Side-chain chemistry of a minibinder against methyltransferase H

This site on bacterial ribosomal RNA large subunit methyltransferase H posed a problem of mixed chemistry. Aromatic and aliphatic side chains lay among charged residues and the polar backbone of loops, so a binder had to cover greasy surface without stranding polar groups away from water. All effects on binding described here came from a structure prediction model, as did the structures, and none was measured.

Target sequence: MKIRLLCVGRLSEAYLRDGADEFLQRVRRYLPTDVVELKEEKIGGRRPDIARIREREGERLLAKISDGSCLIVLDERGRGMTSPQLAGFLEEHMVHATPALDFVIGGPYGVSDAVRQRATLVLSLSKLTLTHQMARLFLLEQLYRAMTIVRNEPYHNR

Starting minibinder, 63 residues: MDAERRRLERRAKAVLRLLEREDPRLARALEMLSEIAKSEGDDEKINEIFDELAAQLEEREAR

The two are predicted to dock like this:
């Protein structure tokens, strides 16, 4: 089973890039993990055309989804999971030999309805609203935490 | 280390304590990220994240 992060945009600050890389290296101890960065759309100049931005970014995201993958869309209004629940979710897909888990992190304006409707699961990482860049970093931390639970390794203390 | 850096550290620590009650996993992740930002001289830049979270926590408390 492979993990893929399909992310719209880049990490804008060095400390975000280094923090995300730290957690990415930790996740890679357990599972093959790739990050695919897609370009942010800029449509409408000074007055962004949010609907068209979502649509174009959604088309690019959908084009990158792996065949036979489980698609997880990050959305603050999605289902919350505890770390043991996320660990159980990962383990279930590992046991069933799911080819890939594709995690989608939309851009600043979120994902299109088309992307959301395609999702196997719409996941919320926090009750607090996170930027899409912080969501990427926190997702990687949560995946690492979940895998330490699956492997019975010290890190999670709840 | 100068007075500004110490002030930013105290602010980050105060926000992390509040956040620990709402989302301990996020508090842990931000603590690690704060250490990276400190080592790279980015204390002021990461403070924008702490300011945003503090505002959200204050709004939730006012309910």
């Amino acid at each position: 089973m492979k993990i893929r992060l399909l992310c719209v945009g880049r990490l804008s600050e060095a400390y975000l890039r280094d923090g995300a890389d730290e957690f990415l290296q930790r996740v890679r101890r357990y599972l093959p993990t790739d990050v695919v960065e897609l370009k942010e759309e800029k449509i409408g100049g000074r007055r962004p055309d949010i609907a068209r931005i979502r649509e174009r970014e959604g088309e690019r995201l959908l084009a990158k989804i792996s065949d036979g993958s489980c698609l997880i869309v990050l959305d603050e209004r999605g289902r919350g999971m505890t770390s043991p629940q996320l660990a159980g979710f990962l383990e279930e897909h590992m046991v069933h030999a799911t080819p890939a888990l594709d995690f989608v992190i939309g851009g600043p304006y979120g994902v299109s309805d088309a992307v959301r409707q395609r999702a196997t699961l719409v996941l919320s990482l926090s009750k607090l609203t996170l930027t899409h860049q912080m969501a990427r970093l926190f997702l990687l931390e949560q995946l690492y935490r979940a895998m330490t639970i699956v492997r019975n390794e010290p890190y999670h203390n709840r | 280390m100068d007075a500004e850096r110490r002030r930013l550290e105290r602010r980050a620590k105060a926000v992390l304590r509040l956040l620990e009650r709402e989302d301990p996993r996020l508090a842990r992740a931000l603590e690690m990220l704060s250490e990276i930002a400190k080592s790279e001289g980015d204390d002021e830049k990461i403070n924008e994240i702490f300011d945003e979270l503090a505002a959200q926590l204050e709004e939730r408390e006012a309910r």

The binder faced the target mainly with its second and third helices. Each variant was made from the parent sequence, meaning the best design up to that point.

Ile46→Leu, in the binder's third helix, gave much lower predicted affinity. Both side chains rested against target Tyr15, although binder Ala29 lost its contact with target Phe138. Moving the side-chain branch may have altered how the helices sat, but the local contacts did not explain so large a loss.

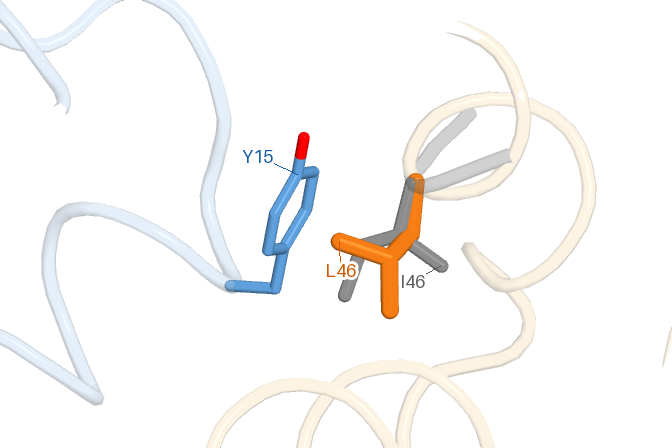
Ile46→Leu beside target Tyr15, with the old side chain in gray, the new one in orange and the target in blue. Throughout, dashed lines are the polar contacts of just the one model drawn; some don't hold up in repeat predictions, and the text doesn't count them.

Predicted affinity was also far lower for Pro24→Gln/Gln56→Met. Binder Pro24, at the start of the second helix, had made no stable target contact, whereas Gln56 had lain against target Thr129 and hydrogen-bonded to its backbone. The variant could not be placed reliably. Methionine's inability to donate that bond was one possible cause, and the loss of proline's rigidity another.

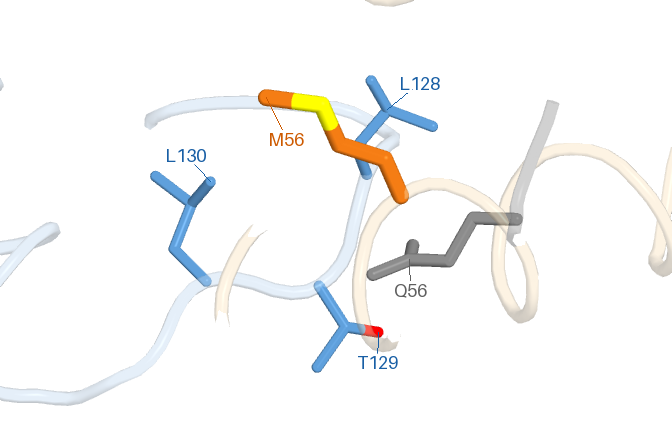
Gln56→Met overlaid on the parent's pose, with target Leu128, Thr129 and Leu130.

Arg25→Phe/Leu26→Ile, in the second helix, lowered predicted affinity sharply. Binder Arg25 had hydrogen-bonded to target Gln142 and the backbone of Met81 and Leu125, while lying along Phe138 and Arg145. Binder Leu26 had touched target Leu130 and Phe138. No dependable binding mode remained, and the loss of arginine's polar group could not be separated from the reshaping of its neighbor.

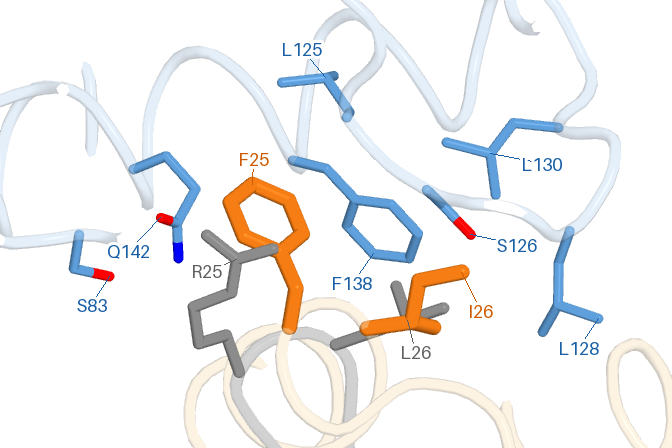
Arg25→Phe/Leu26→Ile among target residues including Leu125, Leu130, Phe138 and Gln142.

With Gly41→His, in the loop between the second and third helices, predicted affinity was much lower. Neither residue engaged the target steadily, but binder Leu33 lost contact with target Leu16 and Met134, binder Ile36 traded target Tyr15 for Glu22, and binder Arg60 settled against target Lys127. Glycine may have allowed a turn that histidine could not easily adopt, with consequences along the adjoining helices.

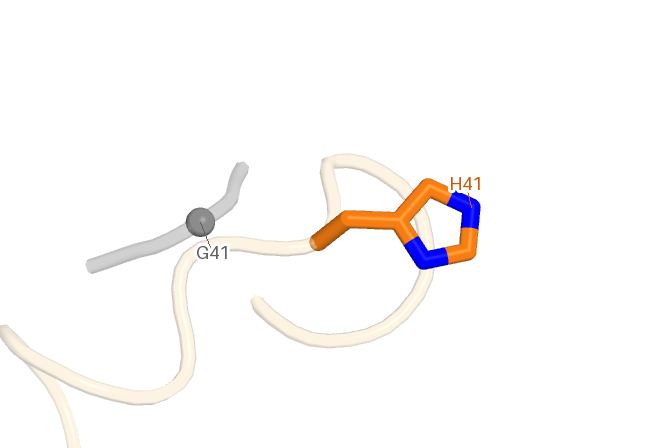
Gly41→His, with no target residue near enough to be drawn.

The variant Arg25→Asn/Arg60→Thr had far lower predicted affinity. The shorter asparagine kept none of binder Arg25's contacts, and threonine gave up Arg60's glancing contact with target Lys127 and Leu128. The binder shifted, separating its Leu33 from target Leu16 and its Leu53 from target Leu128, and breaking the hydrogen bond from its Glu40 to the target's Tyr15 backbone. Either mutation could have driven the movement.

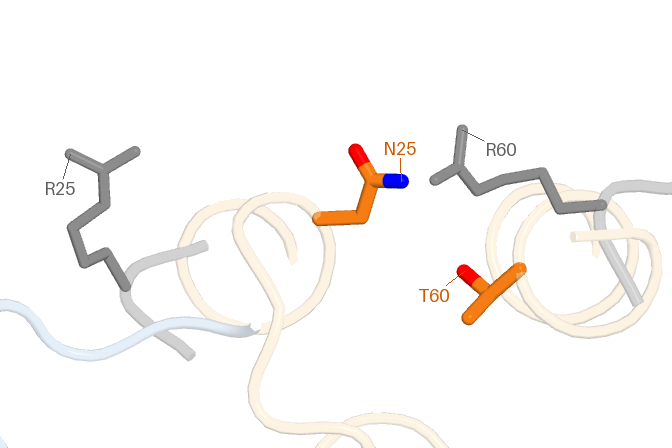
Arg25→Asn/Arg60→Thr, with the old binder overlaid on the new pose and no target residue close enough to show.

Ala29→Leu/Arg60→Asp left predicted affinity about the same. In the second helix, binder Ala29 had touched target Phe138 and Glu141; leucine kept Phe138, gave up Glu141 and reached Phe23 and Leu137. Binder Asp60 only grazed target Leu128. Elsewhere, binder Ile49 met target Met134 and binder Gln56 met target Leu128, but some packing against target Tyr15, Leu16 and Asp18 disappeared. Gains and losses may have balanced, and neither mutation was kept.

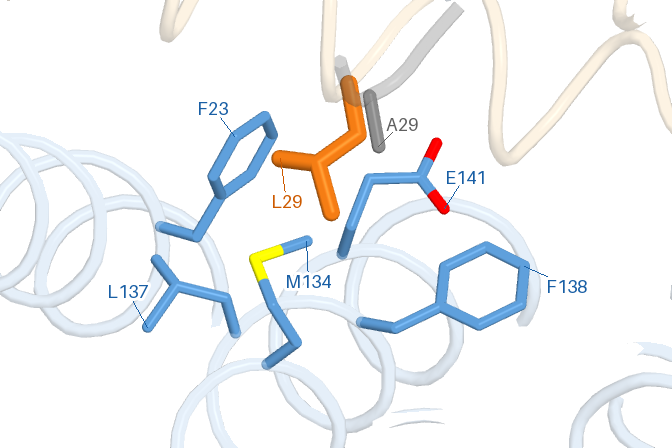
Ala29→Leu with target Phe23, Met134, Leu137, Phe138 and Glu141.

For Lys45→Trp/Leu53→Asp, both in the third helix, predicted affinity was much lower. Binder Lys45 had formed a salt bridge with target Glu13, and binder Leu53 had leaned on target Leu128. The variant had no trustworthy pose. Removing a charge pair and putting a carboxylate opposite a leucine were both plausible costs.

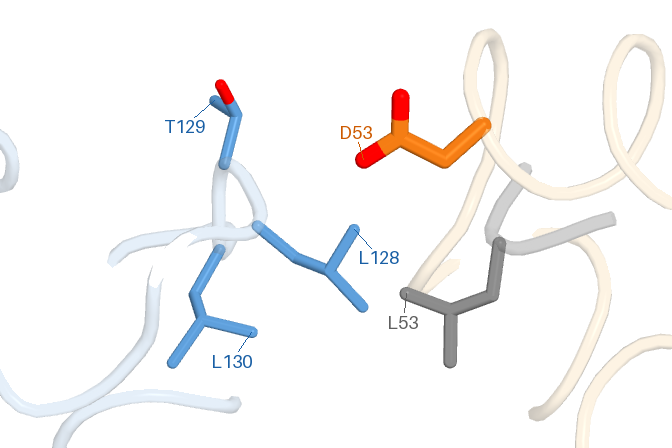
Leu53→Asp near target Leu128, Thr129 and Leu130.

Arg60→Met, near the binder's C-terminus, made predicted affinity far lower. The arginine had only brushed target Lys127 and Leu128, yet the variant's placement became uncertain. The contacts did not account for this, particularly as aspartate had been tolerated here alongside Ala29→Leu.

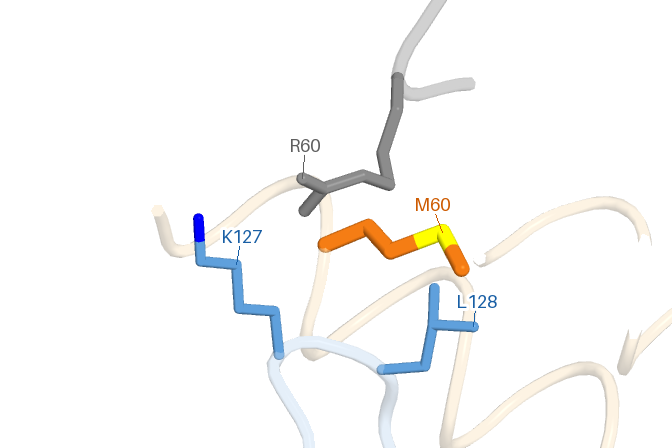
Arg60→Met superimposed on the parent's pose, beside target Lys127 and Leu128.

A much lower predicted affinity followed Asp23→Trp, in the loop before the binder's second helix. The aspartate had hydrogen-bonded to target Ser126, and no reliable complex emerged with tryptophan. A large indole probably suited this small polar contact poorly, since it added bulk and could not accept the bond as a carboxylate did.

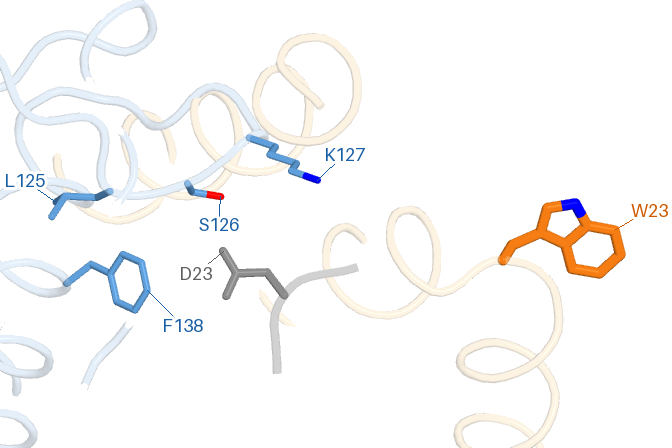
Asp23→Trp overlaid on the parent's pose, with target Leu125, Ser126, Lys127 and Phe138.

Pro24→Glu/Leu33→Ile came out far lower in predicted affinity. Binder position 24 still had no steady partner. Isoleucine kept binder Leu33's contacts with target Tyr15, Met134 and Leu137 but not Leu16. Binder Lys45 and Ile49 gained contacts with target Tyr15 and Met134 respectively, while binder Ala29 left target Phe138. These modest changes offered no clear explanation. Both variants that replaced Pro24 fared badly, suggesting a structural role, but neither isolated it.

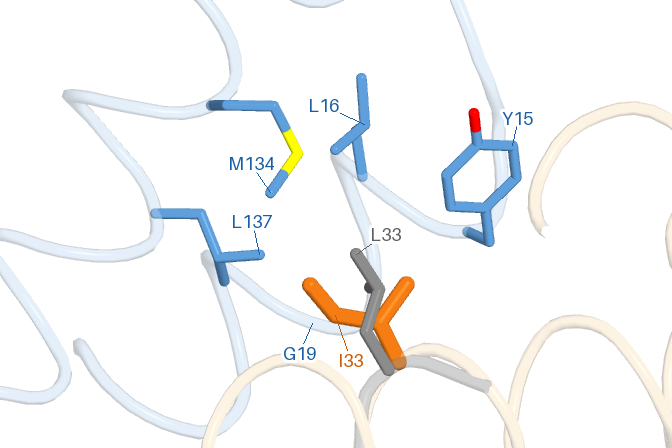
Leu33→Ile with target Tyr15, Leu16, Gly19, Met134 and Leu137.

Predicted affinity fell steeply with Ala29→Lys/Ile46→Leu. Binder Ala29 had sat against target Phe138 and Glu141, and binder Ile46 against target Tyr15; the variant found no convincing pose. A lysine charge may have been costly in largely hydrophobic surroundings despite the nearby glutamate, but Ile46→Leu had already caused a large loss alone.

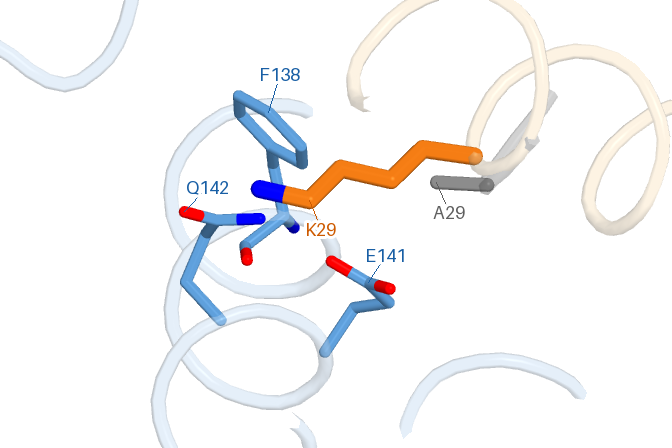
Ala29→Lys placed on the parent's pose, near target Phe138, Glu141 and Gln142.

Leu26→Tyr produced much lower predicted affinity. The binder's leucine had fitted against target Leu130 and Phe138, and with tyrosine the binding mode was unresolved. The space probably could not accommodate a longer, rigid ring whose hydroxyl also needed water or a polar partner.

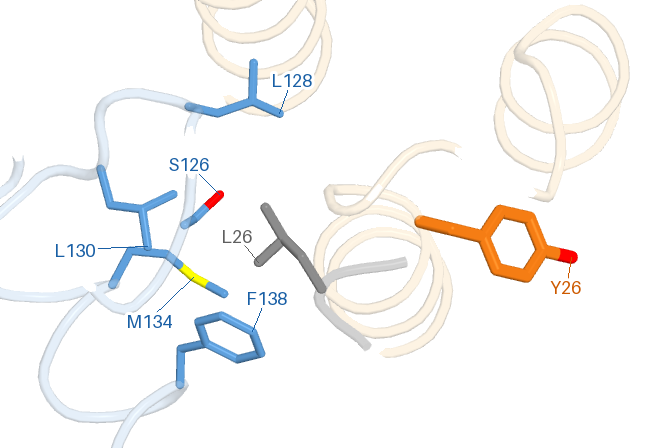
Leu26→Tyr overlaid on the parent's pose, with target Ser126, Leu128, Leu130, Met134 and Phe138.

With Leu57→Phe, in the third helix, predicted affinity was again far lower. Phenylalanine touched target Leu128 as leucine had, but the binder moved and its Leu33 lost contact with target Leu16. The ring may have acted as a wedge, preserving the local contact at the expense of the overall fit.

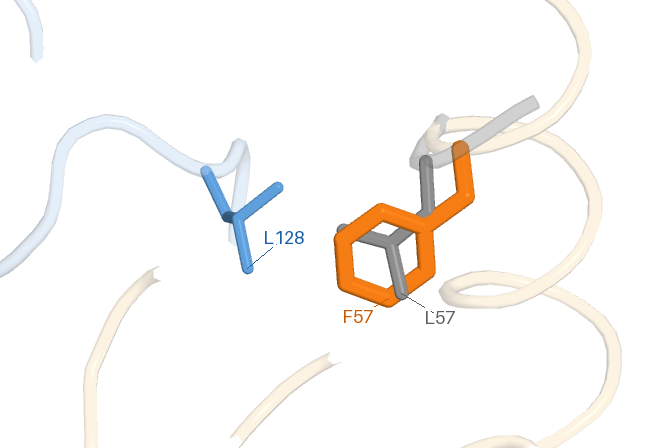
Leu57→Phe beside target Leu128.

Predicted affinity was essentially unchanged by Arg25→Ala/Ile49→Val. Alanine lost all of binder Arg25's hydrogen bonds and touched only target Phe138, while binder position 49 exchanged target Tyr15 for Met134. The arginine's network thus seemed less valuable than it looked, perhaps because its bonds barely repaid the cost of leaving water, although the valine could have compensated. The starting design remained the parent sequence.

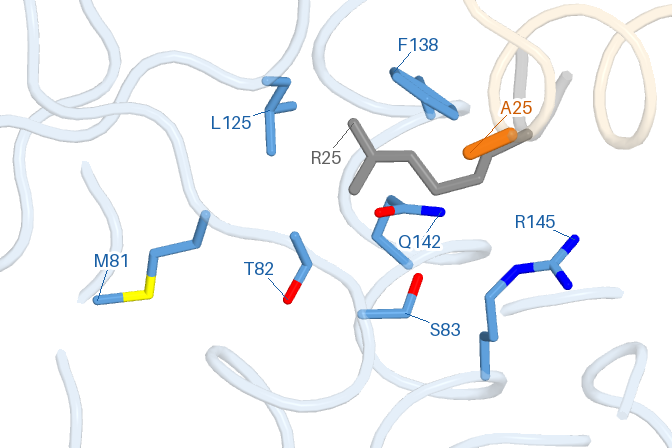
Arg25→Ala among target residues including Met81, Leu125, Phe138, Gln142 and Arg145.

Arg25→His/Met32→Gln, both in the second helix, gave higher predicted affinity. Histidine stayed against target Phe138 and Arg145 and replaced arginine's hydrogen bonds with a bond to target Ser83. Glutamine preserved methionine's packing against target Phe23 and added hydrogen bonds to target Arg26 and Tyr155, so an amide of similar length plausibly suited this border between aromatic and polar surface. Binder Leu33 lost target Leu16, suggesting that this contact was dispensable. Neither mutation was tested alone, and both entered the parent sequence.

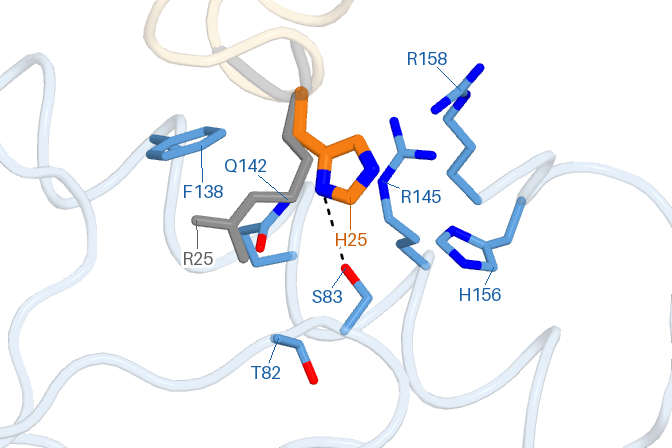
Arg25→His with target residues including Ser83, Phe138, Gln142 and Arg145.

On that background, Ala29→Phe raised predicted affinity further. The ring retained alanine's contacts with target Phe138 and Glu141 and extended to Phe23, Met134 and Leu137, apparently filling a hydrophobic hollow that a methyl group had left mostly empty. Binder Ile36 gained target Glu22, and binder Glu40 gained target Ala14 and Tyr15. In exchange, binder His25, Leu30 and Ile49 lost target Phe138, Met134 and Tyr15 respectively. The mutation was carried forward.

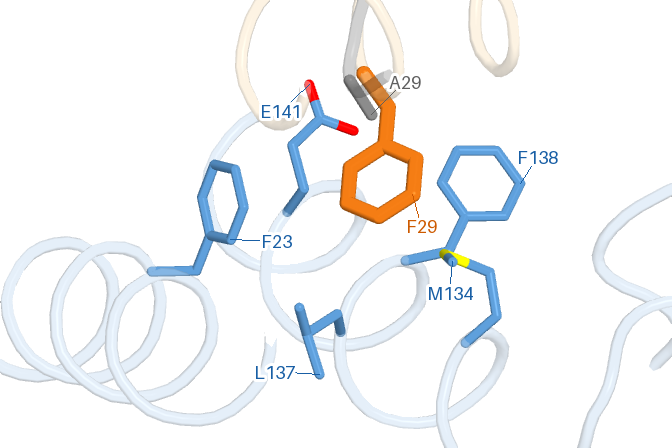
Ala29→Phe with target Phe23, Met134, Leu137, Phe138 and Glu141.

Leu33→Val/Ile46→Leu had lower predicted affinity than the new parent sequence. The smaller valine held on to target Tyr15 but no longer reached Met134 or Leu137, while binder Leu46 still touched target Tyr15. Binder Leu26 picked up target Leu128, and binder Glu40 lost target Ala14. Thinner hydrophobic packing may have contributed, though Ile46→Leu was already suspect.

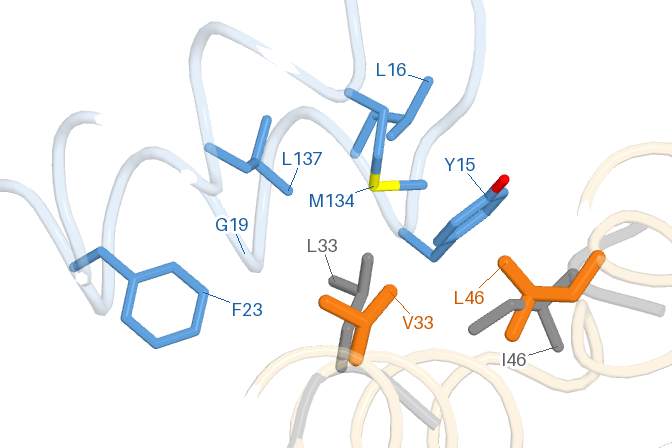
Leu33→Val/Ile46→Leu with target residues including Tyr15, Phe23, Met134 and Leu137.

Leu33→Val alone left predicted affinity about level with the parent sequence. Valine now kept target Tyr15 and Met134 and swapped Leu137 for Phe23. Binder Leu26 and Leu30 gained target Leu128 and Met134 respectively, while binder Ile36 lost target Glu22. This tolerance pointed to Ile46→Leu, alone or in combination, as the source of the preceding loss. The valine was not retained.

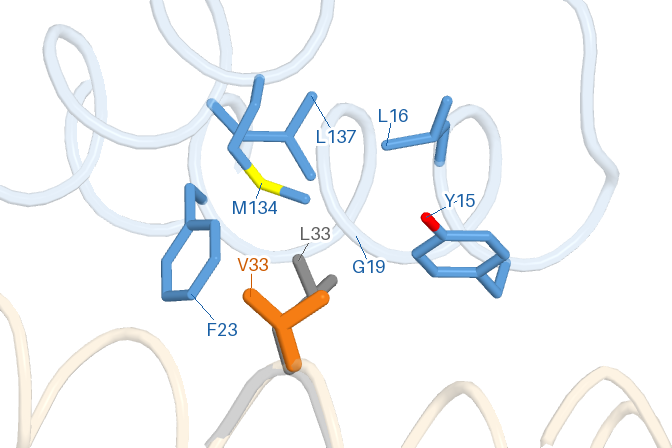
Leu33→Val with target Tyr15, Leu16, Gly19, Phe23, Met134 and Leu137.

Lys38→Arg, late in the second helix, made no appreciable difference to predicted affinity. Neither side chain had a lasting target contact, and elsewhere only the contact between binder Glu40 and target Ala14 was lost. Exchanging one positive residue for another outside the interface probably altered little, and the parent sequence stood.

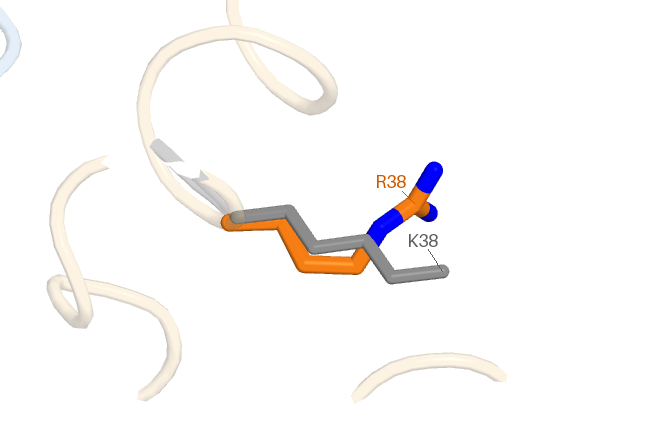
Lys38→Arg, with no target residue within drawing range.

The best design overall carried Arg25→His/Ala29→Phe/Met32→Gln. Its predicted affinity was higher than that of the start, and its interface was modelled with confidence.

Final sequence: MDAERRRLERRAKAVLRLLEREDPHLARFLEQLSEIAKSEGDDEKINEIFDELAAQLEEREAR

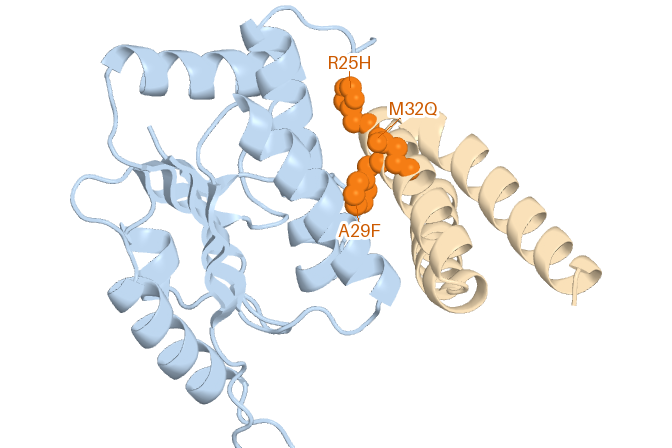
The whole final complex, with the target in pale blue, the binder in pale orange and the side chains that differ from the start as orange spheres.

The predictions favored a hydrophobic center on the binder's second helix. The clearest evidence was for phenylalanine at position 29, spanning target Phe23, Met134, Leu137, Phe138 and Glu141. Around it, binder Leu26 met target Leu130 and Phe138, and binder position 33 accepted leucine or valine against target Tyr15 and Met134. On the third helix, the favored arrangement kept Ile46 against target Tyr15, and Leu53 and Leu57 against target Leu128.

At the edges, the predictions favored polar side chains with matching partners. Binder Gln32, bonded to target Arg26 and Tyr155, helped as a pair with binder His25, whose only steady partner in the final complex was target Arg145. Binder Asp23 bonded to target Ser126, binder Lys45 paired with target Glu13, and binder Gln56 bonded to the target's Thr129 backbone, although Lys45 and Gln56 were never changed alone.

The changes to avoid, according to the predictions, were tryptophan at binder position 23, tyrosine at 26, leucine at 46 and phenylalanine at 57. Gly41→His and Arg60→Met were also costly despite little or no direct contact, and replacing Pro24 remained suspect. Aromatic bulk was favored where an alanine appeared to leave hydrophobic space unfilled, and disfavored where a leucine already met the target.